The target is a DUF1828 domain-containing protein from Lactobacillales: MNIEVIQTDALDELNDMMAFWYLPDEKIISDDGWTYHEVYEETPQTEELAIRCCERFFCEFYQAEKEFIYRLKDNEDKETGITRLIQAITMFNTLYFK

The starting binder is an antibody Fv: VH: EVQLVQSGAEVKKPGASVKVSCKASGYTSKIRTIHWVRQAPGQGLEWIGGIRTFSGRAFYRRKFQGRVTMTADTSTSTVYMELSSLRSEDTAVYYCARLATPVYDPRDYWGQGTLVTVSS VL: DVQVTQSPSSLSASVGDRVTITCRSSQSLVYMYGINVLSWYLHKPGKAPQLLIYEASNRASGVPDRFSGSGSGTDFTLTISSLQPEDFATYYCQQDLDSPLTFGQGTKVEIK

Folding the sequences together gives this model.
């Protein structure tokens, strides 16, 4: 049981490279809440935005932990999930931080 | 097996601060968030907040915002909760816990509890 | 905030009785794929809380068959089919849908 750190070349809203946690036993890729932590003010509207951005790219926004998650399907390439998670986060950052 | 061991009981005066530790052992890579829950005498369980053990980011119930600080020391696998400006109603047993996360892992782990008594 | 409210606040029962405790949420607790993120805990004085039920209806590891959970959306029930001496405790429901995480007020089950 281990966690793998995934370093990507994708930039967040601060122009830092995104990193994710891969949980191979759970088949989950997660940003560990890094994205939502940067929100100026947590409101139901910002949570709804995160949910919609996630759903558009087959990701999840786990509201209790405020994290962006991708669940890998059986035999799914991890890189596909990384790409979808980057897309959801980038969309959220673009729409929220403008 | 994951175990959470908390620091011992504390007696404080109103206006003081208390810092409770929670040390994790076992398969600690499974503990991504430690939550703090308290129970005052004759009361139910109350969630205070939580902290992500890898990043050290904390999140607090609004009621405690400004009075509580949670920190993590990854080198010792220990998290801390500090509650300041103590009042008599802060007298409680304080638990650290890894709560069940149905999204990931439905198992929970609780510390043994720490009694904090605030009296003049 | 998501509020969960338990009923009754206390009850008296005898060993062997069937006990039913309800929990009502201010919001639907349905997460993706129909999962209800509601848990039930048992708490005895001097001991840490113990998880009984997760996802509304799944028993945690080592929990006896006499404990069962049911319900969905906003209305949930914990049932103890035949109360045992060790079951006299306070029971809490807890939602894990949204922060802050919240517990019900508790239901104290006392010996009659």
């Amino acid at each position: 049981m281990n966690i793998e750190v995934i370093q990507t070349d994708a930039l967040d809203e601060l122009n830092d490279m995104m990193a994710f946690w891969y949980l191979p036993d759970e088949k989950i890729i997660s940003d560990d809440g890094w994205t939502y932590h940067e929100v100026y003010e947590e409101t139901p509207q910002t949570e709804e935005l995160a949910i919609r951005c996630c759903e558009r790219f087959f990701c999840e926004f786990y509201q209790a932990e405020k994290e962006f998650i991708y669940r890998l399907k059986d035999n799914e390439d991890k890189e596909t999930g990384i790409t979808r998670l980057i897309q959801a986060i980038t969309m959220f950052n673009t729409l929220y931080f403008k | 097996e994951v175990q959470l061991v908390q620091s011992g009981a504390e007696v404080k005066k109103p206006g003081a601060s208390v810092k409770v530790s929670c040390k994790a052992s076992g398969y600690t890579s499974k503990i991504r968030t430690i939550h703090w829950v308290r129970q005052a005498p004759g009361q139910g369980l109350e969630w205070i907040g939580g902290i992500r053990t890898f990043s050290g980011r904390a999140f607090y119930r609004r009621k405690f915002q400004g009075r509580v600080t949670m920190t993590a020391d990854t080198s010792t696998s220990t998290v801390y909760m500090e509650l300041s400006s103590l009042r008599s109603e802060d007298t409680a047993v304080y638990y650290c816990a890894r709560l069940a996360t149905p999204v990931y892992d439905p198992r929970d782990y609780w510390g043994q509890g720490t009694l904090v008594t605030v009296s003049s | 905030d998501v509020q969960v409210t338990q009923s009754p606040s206390s009850l008296s029962a005898s060993v062997g009785d069937r006990v039913t405790i309800t929990c009502r949420s201010s919001q639907s607790l349905v997460y993706m794929y129909g999962i209800n993120v509601l848990s039930w805990y048992l708490h005895k004085p001097g001991k840490a809380p113990q998880l009984l039920i997760y996802e509304a209806s799944n028993r945690a590891s080592g929990v006896p068959d006499r404990f069962s959970g049911s319900g969905s959306g906003t209305d949930f029930t914990l049932t103890i089919s035949s109360l045992q001496p060790e079951d006299f405790a306070t029971y809490y429901c807890q939602q894990d849908l949204d922060s802050p995480l919240t517990f019900g007020q508790g239901t104290k089950v006392e010996i009659k």

The site is a set of strands and their adjoining loops. It combines hydrophobic side chains (Trp21, Leu23, Ile28, Tyr62, Ile69) with acidic ones (Glu26, Asp32, Glu60, Glu65, Glu67). Numbering is sequential along each chain, and residues without a heavy-chain or light-chain label belong to the target. All structures and outcomes here are computed predictions, untested by experiment.

## Design 1

Heavy-chain R57K replaces an arginine that rests on Trp34 and hydrogen-bonds to His37. Light-chain D98N neutralizes an aspartate paired with Lys66 but close to Glu47. The design ranks worse than the start, which remains the running best. Its pose is too uncertain to explain why.

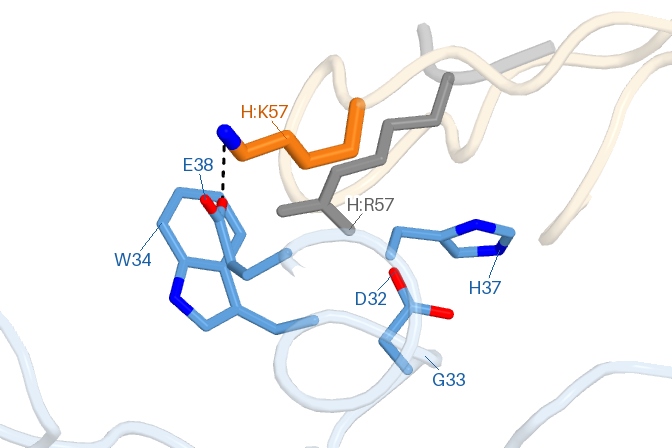
Heavy-chain R57K near Trp34 and His37, with the old side chain gray, the new one orange and target residues blue. Each close-up shows one of several predicted models, with close polar atoms joined by dashes; the text follows the consensus of the predictions, so the two can differ.

## Design 2

Heavy-chain T33Y enlarges a residue that grazes Glu65, while heavy-chain Y104I removes a ring that contacts Ile28, Tyr62 and Ile69 and hydrogen-bonds to Glu67. The pair underperforms the start in silico. No reliable pose emerges, so the new contacts are unknown.

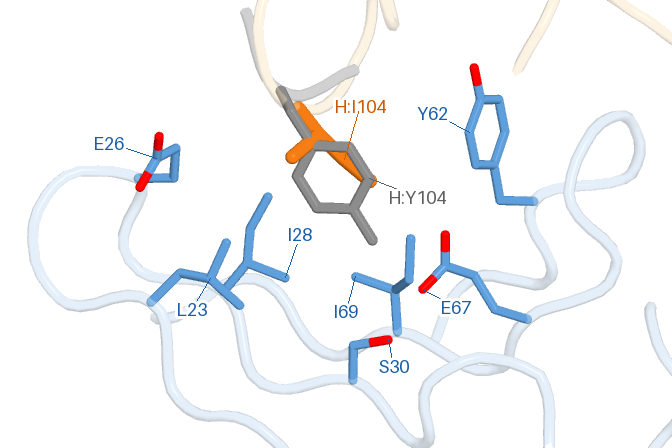
Heavy-chain Y104I among Ile28, Tyr62, Glu67 and Ile69.

## Design 3

Light-chain M32Y changes a CDR-L1 residue lying against Glu60, and light-chain S99A changes one that skims Gln63, Ala64 and Lys66. Together they rank far better and become the running best. The tyrosine keeps the Glu60 contact and hydrogen-bonds to the Phe61 backbone, while the alanine settles against Ala64. Either the added bond or the snugger fit could be responsible.

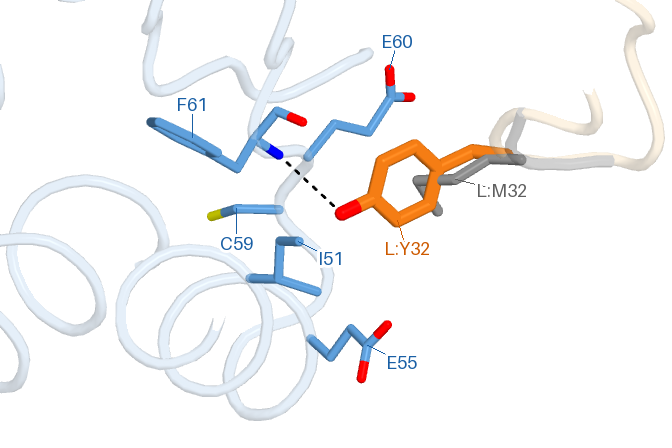
Light-chain M32Y beside Glu60 and Phe61.

## Design 4

Heavy-chain S55K lengthens a serine touching Trp34, and light-chain Y32I replaces the tyrosine bonded to Phe61. This is expected to be a much weaker binder. The pose is unreliable, although isoleucine has no hydroxyl with which to keep that bond.

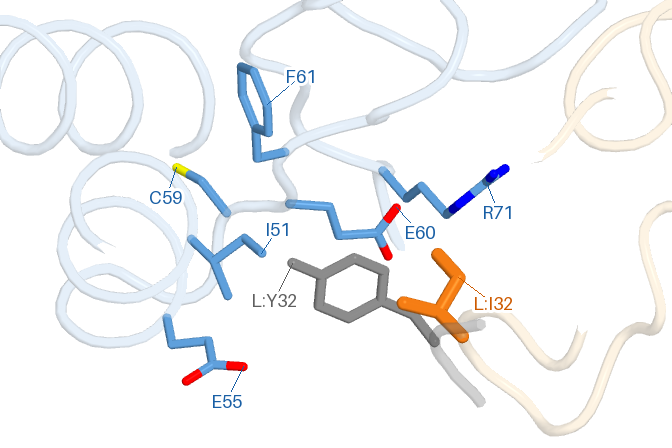
Light-chain Y32I near Glu55, Glu60 and Phe61.

## Design 5

Heavy-chain R52Y replaces an arginine bonded to the backbones of Asp32 and Glu65, and light-chain Y32L replaces the ring against Glu60 and Phe61. The combination is predicted to destabilize the complex. The new tyrosine keeps the Glu65 backbone bond, and the leucine touches only Glu60. Losing a positive charge among acids, or the Phe61 bond, may account for the decline.

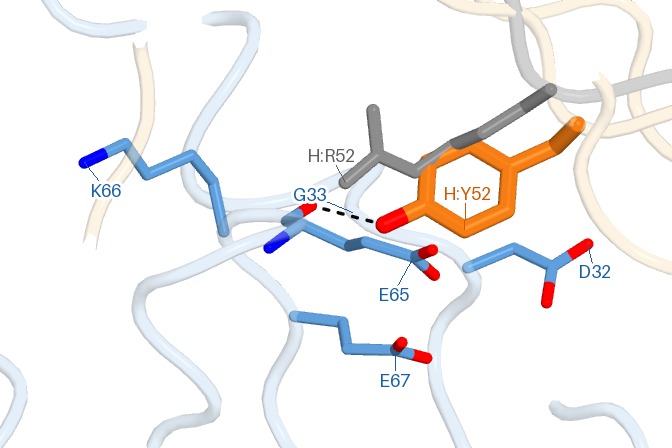
Heavy-chain R52Y among Asp32, Glu65 and Glu67.

## Design 6

Heavy-chain H35R changes a histidine hydrogen-bonded to Glu65, and light-chain D98N again alters the aspartate near Lys66 and Glu47. This design outperforms the running best in silico, and both mutations carry forward. The arginine forms a salt bridge with Glu65, plausibly the gain. The asparagine sheds both the attraction to Lys66 and the repulsion from Glu47, leaving its contribution unclear.

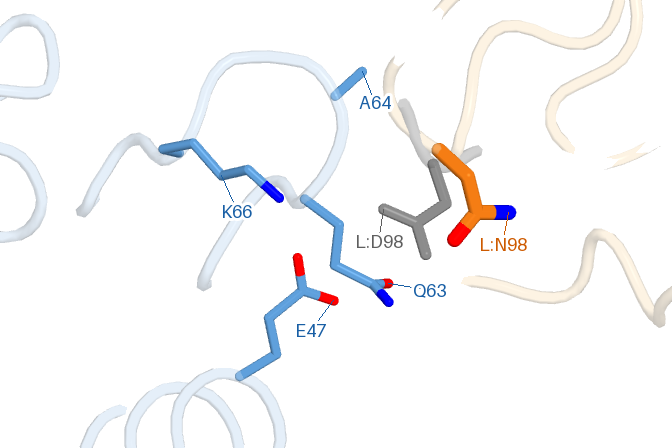
Light-chain D98N near Glu47, Gln63 and Lys66.

## Design 7

Heavy-chain R32Y replaces a CDR-H1 arginine that touches Ile3 and Leu23 and pairs with Asp32 and Glu67. Light-chain N98D reverts the asparagine, which only brushes Gln63 and Ala64. The result ranks better and becomes the running best.

The tyrosine keeps the hydrophobic contacts and hydrogen-bonds to Glu26, and the aspartate regains Lys66. Heavy-chain Arg52 now pairs with Glu67, which may offset the missing charge while the ring covers the nonpolar patch.

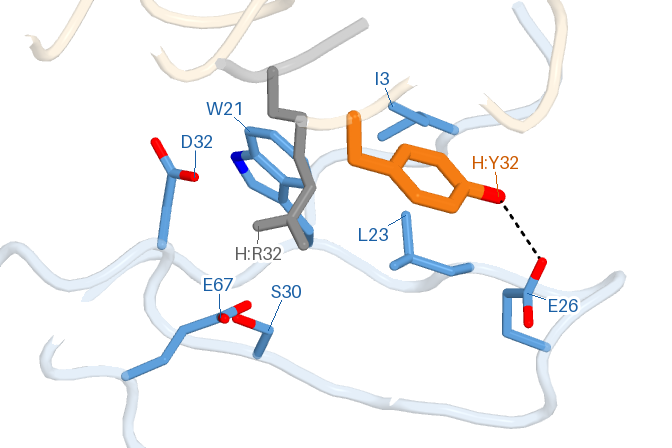
Heavy-chain R32Y with Ile3, Leu23, Glu26, Asp32 and Glu67.

## Design 8

Heavy-chain V103Y enlarges a CDR-H3 valine that sits on Tyr62 and Ile69, its backbone bonded to Arg71. Light-chain Y31D removes a tyrosine that touches Tyr62 and hydrogen-bonds to Glu60. The pair is predicted to be very harmful. The pose shifts, the Arg71 bond disappears, and the aspartate hardly reaches the target. Excess bulk and an acid introduced near Glu60 are both plausible causes.

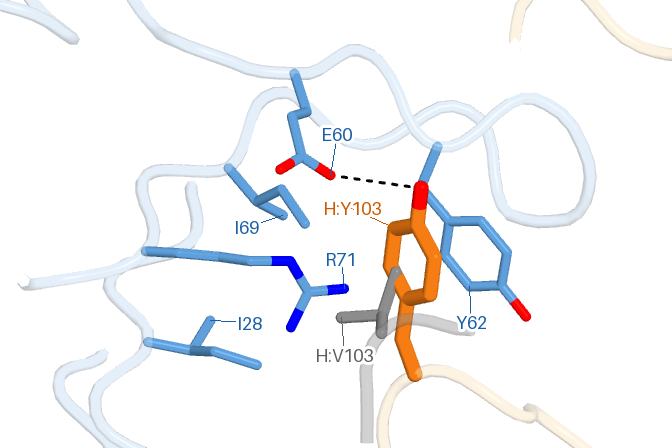
Heavy-chain V103Y against Tyr62, Ile69 and Arg71.

## Design 9

Heavy-chain K30R alters a lysine touching Asp25, and heavy-chain P102V alters a proline that rests on Tyr62 with a backbone bond to Arg71. The ranking hardly moves, so the running best stands. The valine reproduces the proline's contacts. The arginine adds an Asp25 backbone bond and a Glu26 salt bridge, without evident benefit.

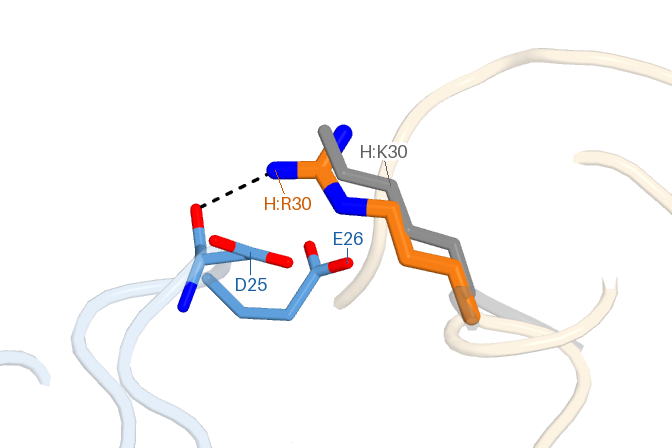
Heavy-chain K30R beside Asp25 and Glu26.

## Design 10

Heavy-chain R52A truncates the arginine bridging Asp32, Glu65 and Glu67, while heavy-chain V103H replaces the valine on Tyr62 and Ile69. In silico, the design underperforms by a wide margin. Alanine cannot pair with the acids, probably a major cost. The histidine keeps the packing but loses the Arg71 backbone bond, so it may share the blame.

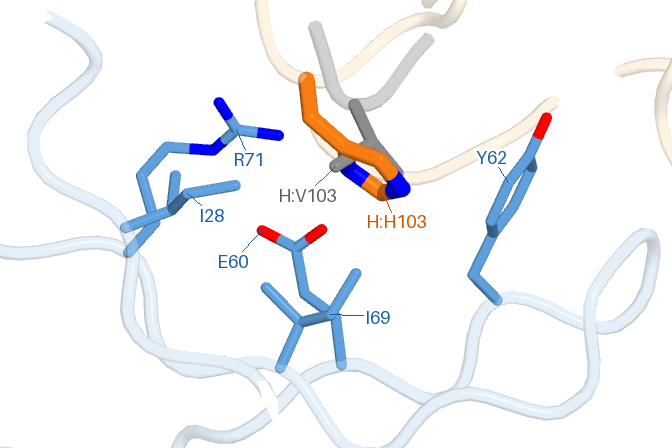
Heavy-chain V103H near Ile28, Tyr62, Ile69 and Arg71.

## Design 11

Heavy-chain Y32R reverts the tyrosine on Ile3, Leu23 and Glu26, and light-chain D96G removes an aspartate hydrogen-bonded to Tyr62. A weaker binder is expected. The arginine recovers its salt bridges to Asp32 and Glu67 but leaves Ile3 and Glu26, and the glycine makes no bond to Tyr62. This hints that the ring suits the position better, though the two effects are not separated.

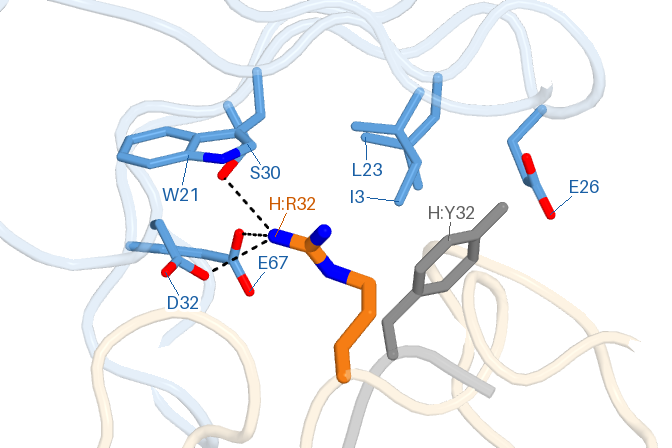
Heavy-chain Y32R with Leu23, Glu26, Asp32 and Glu67.

## Design 12

Heavy-chain R35Y replaces the arginine engaging Glu65 and Tyr62, and light-chain Y33R replaces a tyrosine bonded to Glu60. The exchange is predicted to be harmless, but brings no gain and is not kept. The new tyrosine hydrogen-bonds to Glu65, while the new arginine pairs with Glu60 close to the like charge of Arg71. Gains and losses may cancel.

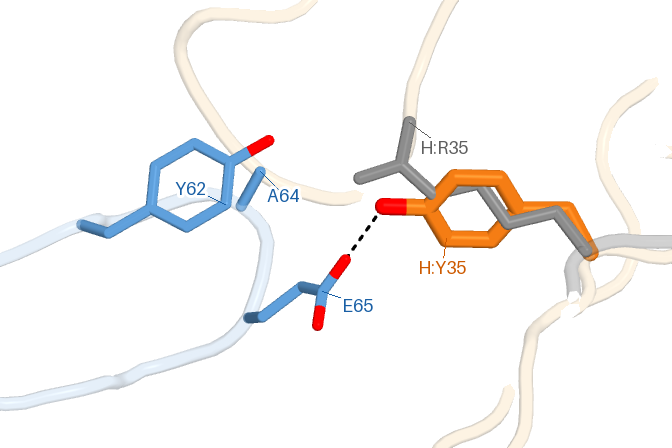
Heavy-chain R35Y beside Tyr62 and Glu65.

## Design 13

Heavy-chain V103L extends the valine on Tyr62 and Ile69, and light-chain D96M replaces the aspartate bonded to Tyr62. The design ranks about level with the running best, which stays. Leucine preserves both the packing and the Arg71 backbone bond. Methionine gives up the Tyr62 bond, suggesting that it is dispensable.

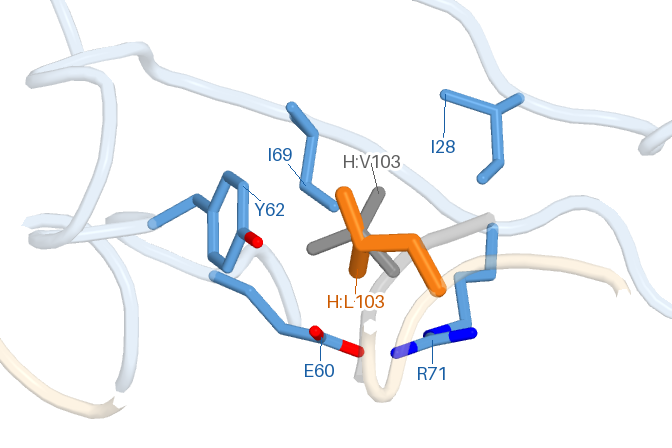
Heavy-chain V103L against Tyr62, Ile69 and Arg71.

## Design 14

In CDR-H2, heavy-chain R52W replaces the arginine amid Asp32, Glu65 and Glu67, and heavy-chain S55R replaces a serine bonded to Asp32. These mutations are predicted to destabilize the complex greatly. The tryptophan scarcely meets the acids, and the new arginine pairs only with Asp32. A nearby charge apparently cannot substitute for one centred in the cluster.

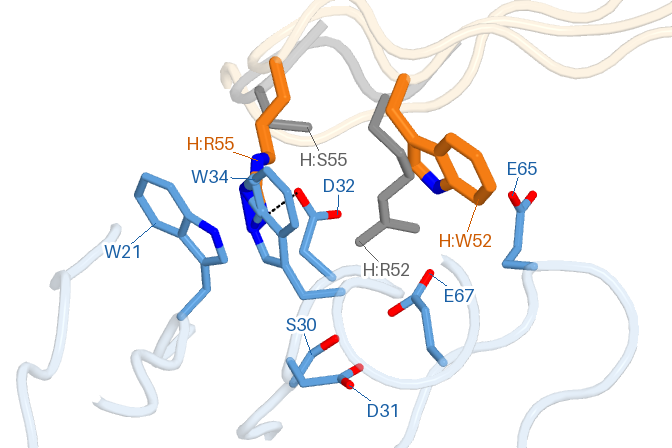
Heavy-chain R52W and S55R with Asp32, Trp34, Glu65 and Glu67.

## Design 15

Heavy-chain R35Y again removes a partner of Glu65 and Tyr62. Heavy-chain R57D reverses the charge of a residue lying on Gly33 and Trp34 and bonded to the Asp32 and Glu65 backbones. This ranks far worse. The tyrosine bonds to Glu65 and the aspartate only to His37, while heavy-chain Arg52 loses its Glu65 salt bridge. Since design 12 tolerates the same tyrosine, the added acid is the likelier cause.

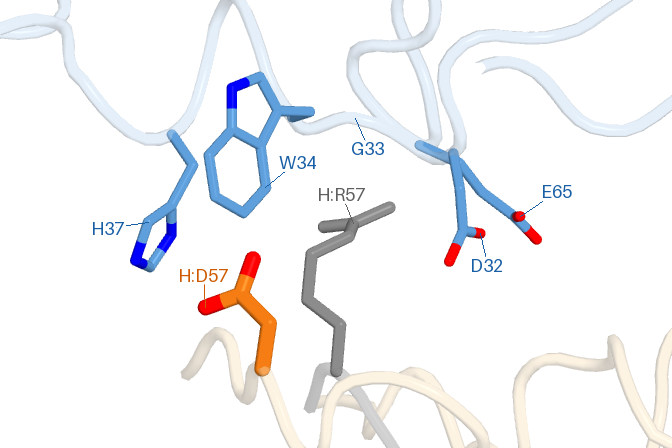
Heavy-chain R57D near Asp32, Trp34, His37 and Glu65.

## Design 16

Light-chain Y32M reverts the tyrosine touching Glu55, Glu60 and Phe61, and light-chain L97Y changes a leucine whose backbone bonds to that of Ala64. The pair is predicted to be harmful. The new tyrosine keeps that bond and adds another to Gln63. Methionine still packs but loses the Phe61 bond, probably the cost, as in the other replacements at this position.

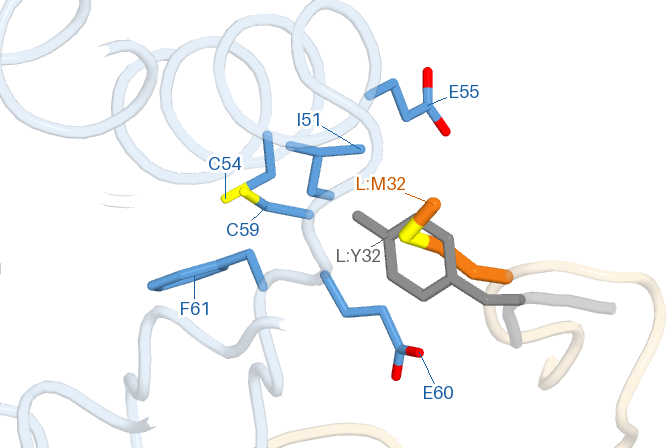
Light-chain Y32M among Glu55, Cys59, Glu60 and Phe61.

## Design 17

Heavy-chain F54L trims a ring contacting Met1, Ile3 and Trp21, and light-chain L97F replaces the leucine bonded to Ala64. Predicted binding is essentially unchanged, and neither mutation is kept. The new leucine still covers Ile3 and Trp21, which may be enough, while the phenylalanine leans on Gln63.

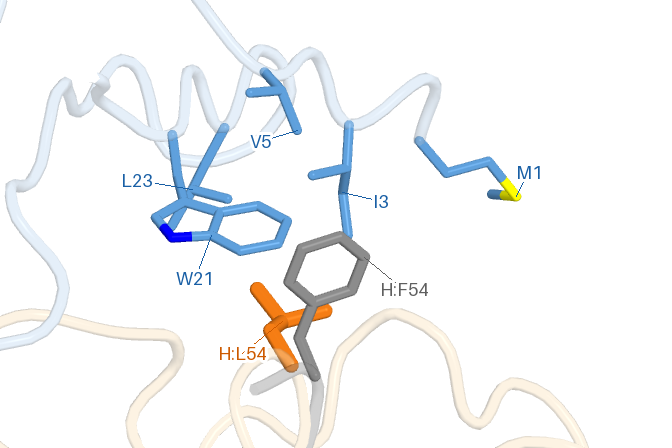
Heavy-chain F54L beside Met1, Ile3 and Trp21.

## What the target favors

Design 7 is the overall best: VH: EVQLVQSGAEVKKPGASVKVSCKASGYTSKIYTIRWVRQAPGQGLEWIGGIRTFSGRAFYRRKFQGRVTMTADTSTSTVYMELSSLRSEDTAVYYCARLATPVYDPRDYWGQGTLVTVSS VL: DVQVTQSPSSLSASVGDRVTITCRSSQSLVYYYGINVLSWYLHKPGKAPQLLIYEASNRASGVPDRFSGSGSGTDFTLTISSLQPEDFATYYCQQDLDAPLTFGQGTKVEIK

It carries heavy-chain R32Y and H35R with light-chain M32Y and S99A. It ranks far better than the start, and its interface is predicted with moderate confidence.

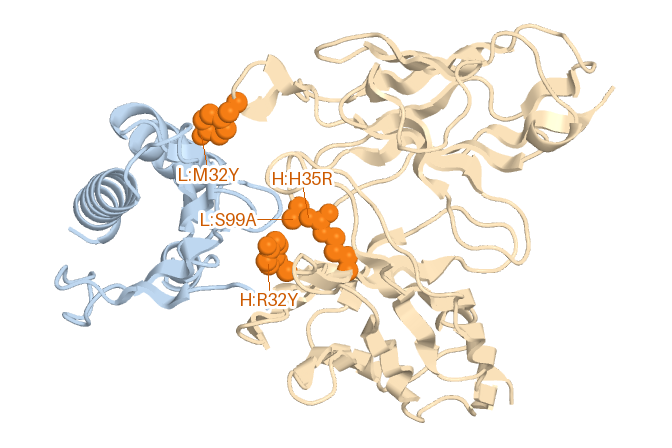
The final complex, with the target pale blue, the binder pale orange and side chains that differ from the start as orange spheres.

Because the mutations come in pairs, preferences at single positions are inferences. The predictions favor arginines at heavy-chain 52 and 57, facing the acidic region around Asp32 and Glu65, and a partner for Glu65 at heavy-chain 35. They favor tyrosines that both pack and hydrogen-bond: light-chain 32 most consistently, then heavy-chain 32, and more tentatively light-chain 31 and heavy-chain 104. Valine or leucine suits heavy-chain 103, and phenylalanine or leucine suits heavy-chain 54.

They disfavor acids at heavy-chain 57 and light-chain 31, rings at heavy-chain 52 and 103, long basic residues at heavy-chain 55, and aliphatic residues at light-chain 32. Even on this acidic surface, positive charge appears useful only where it is well placed.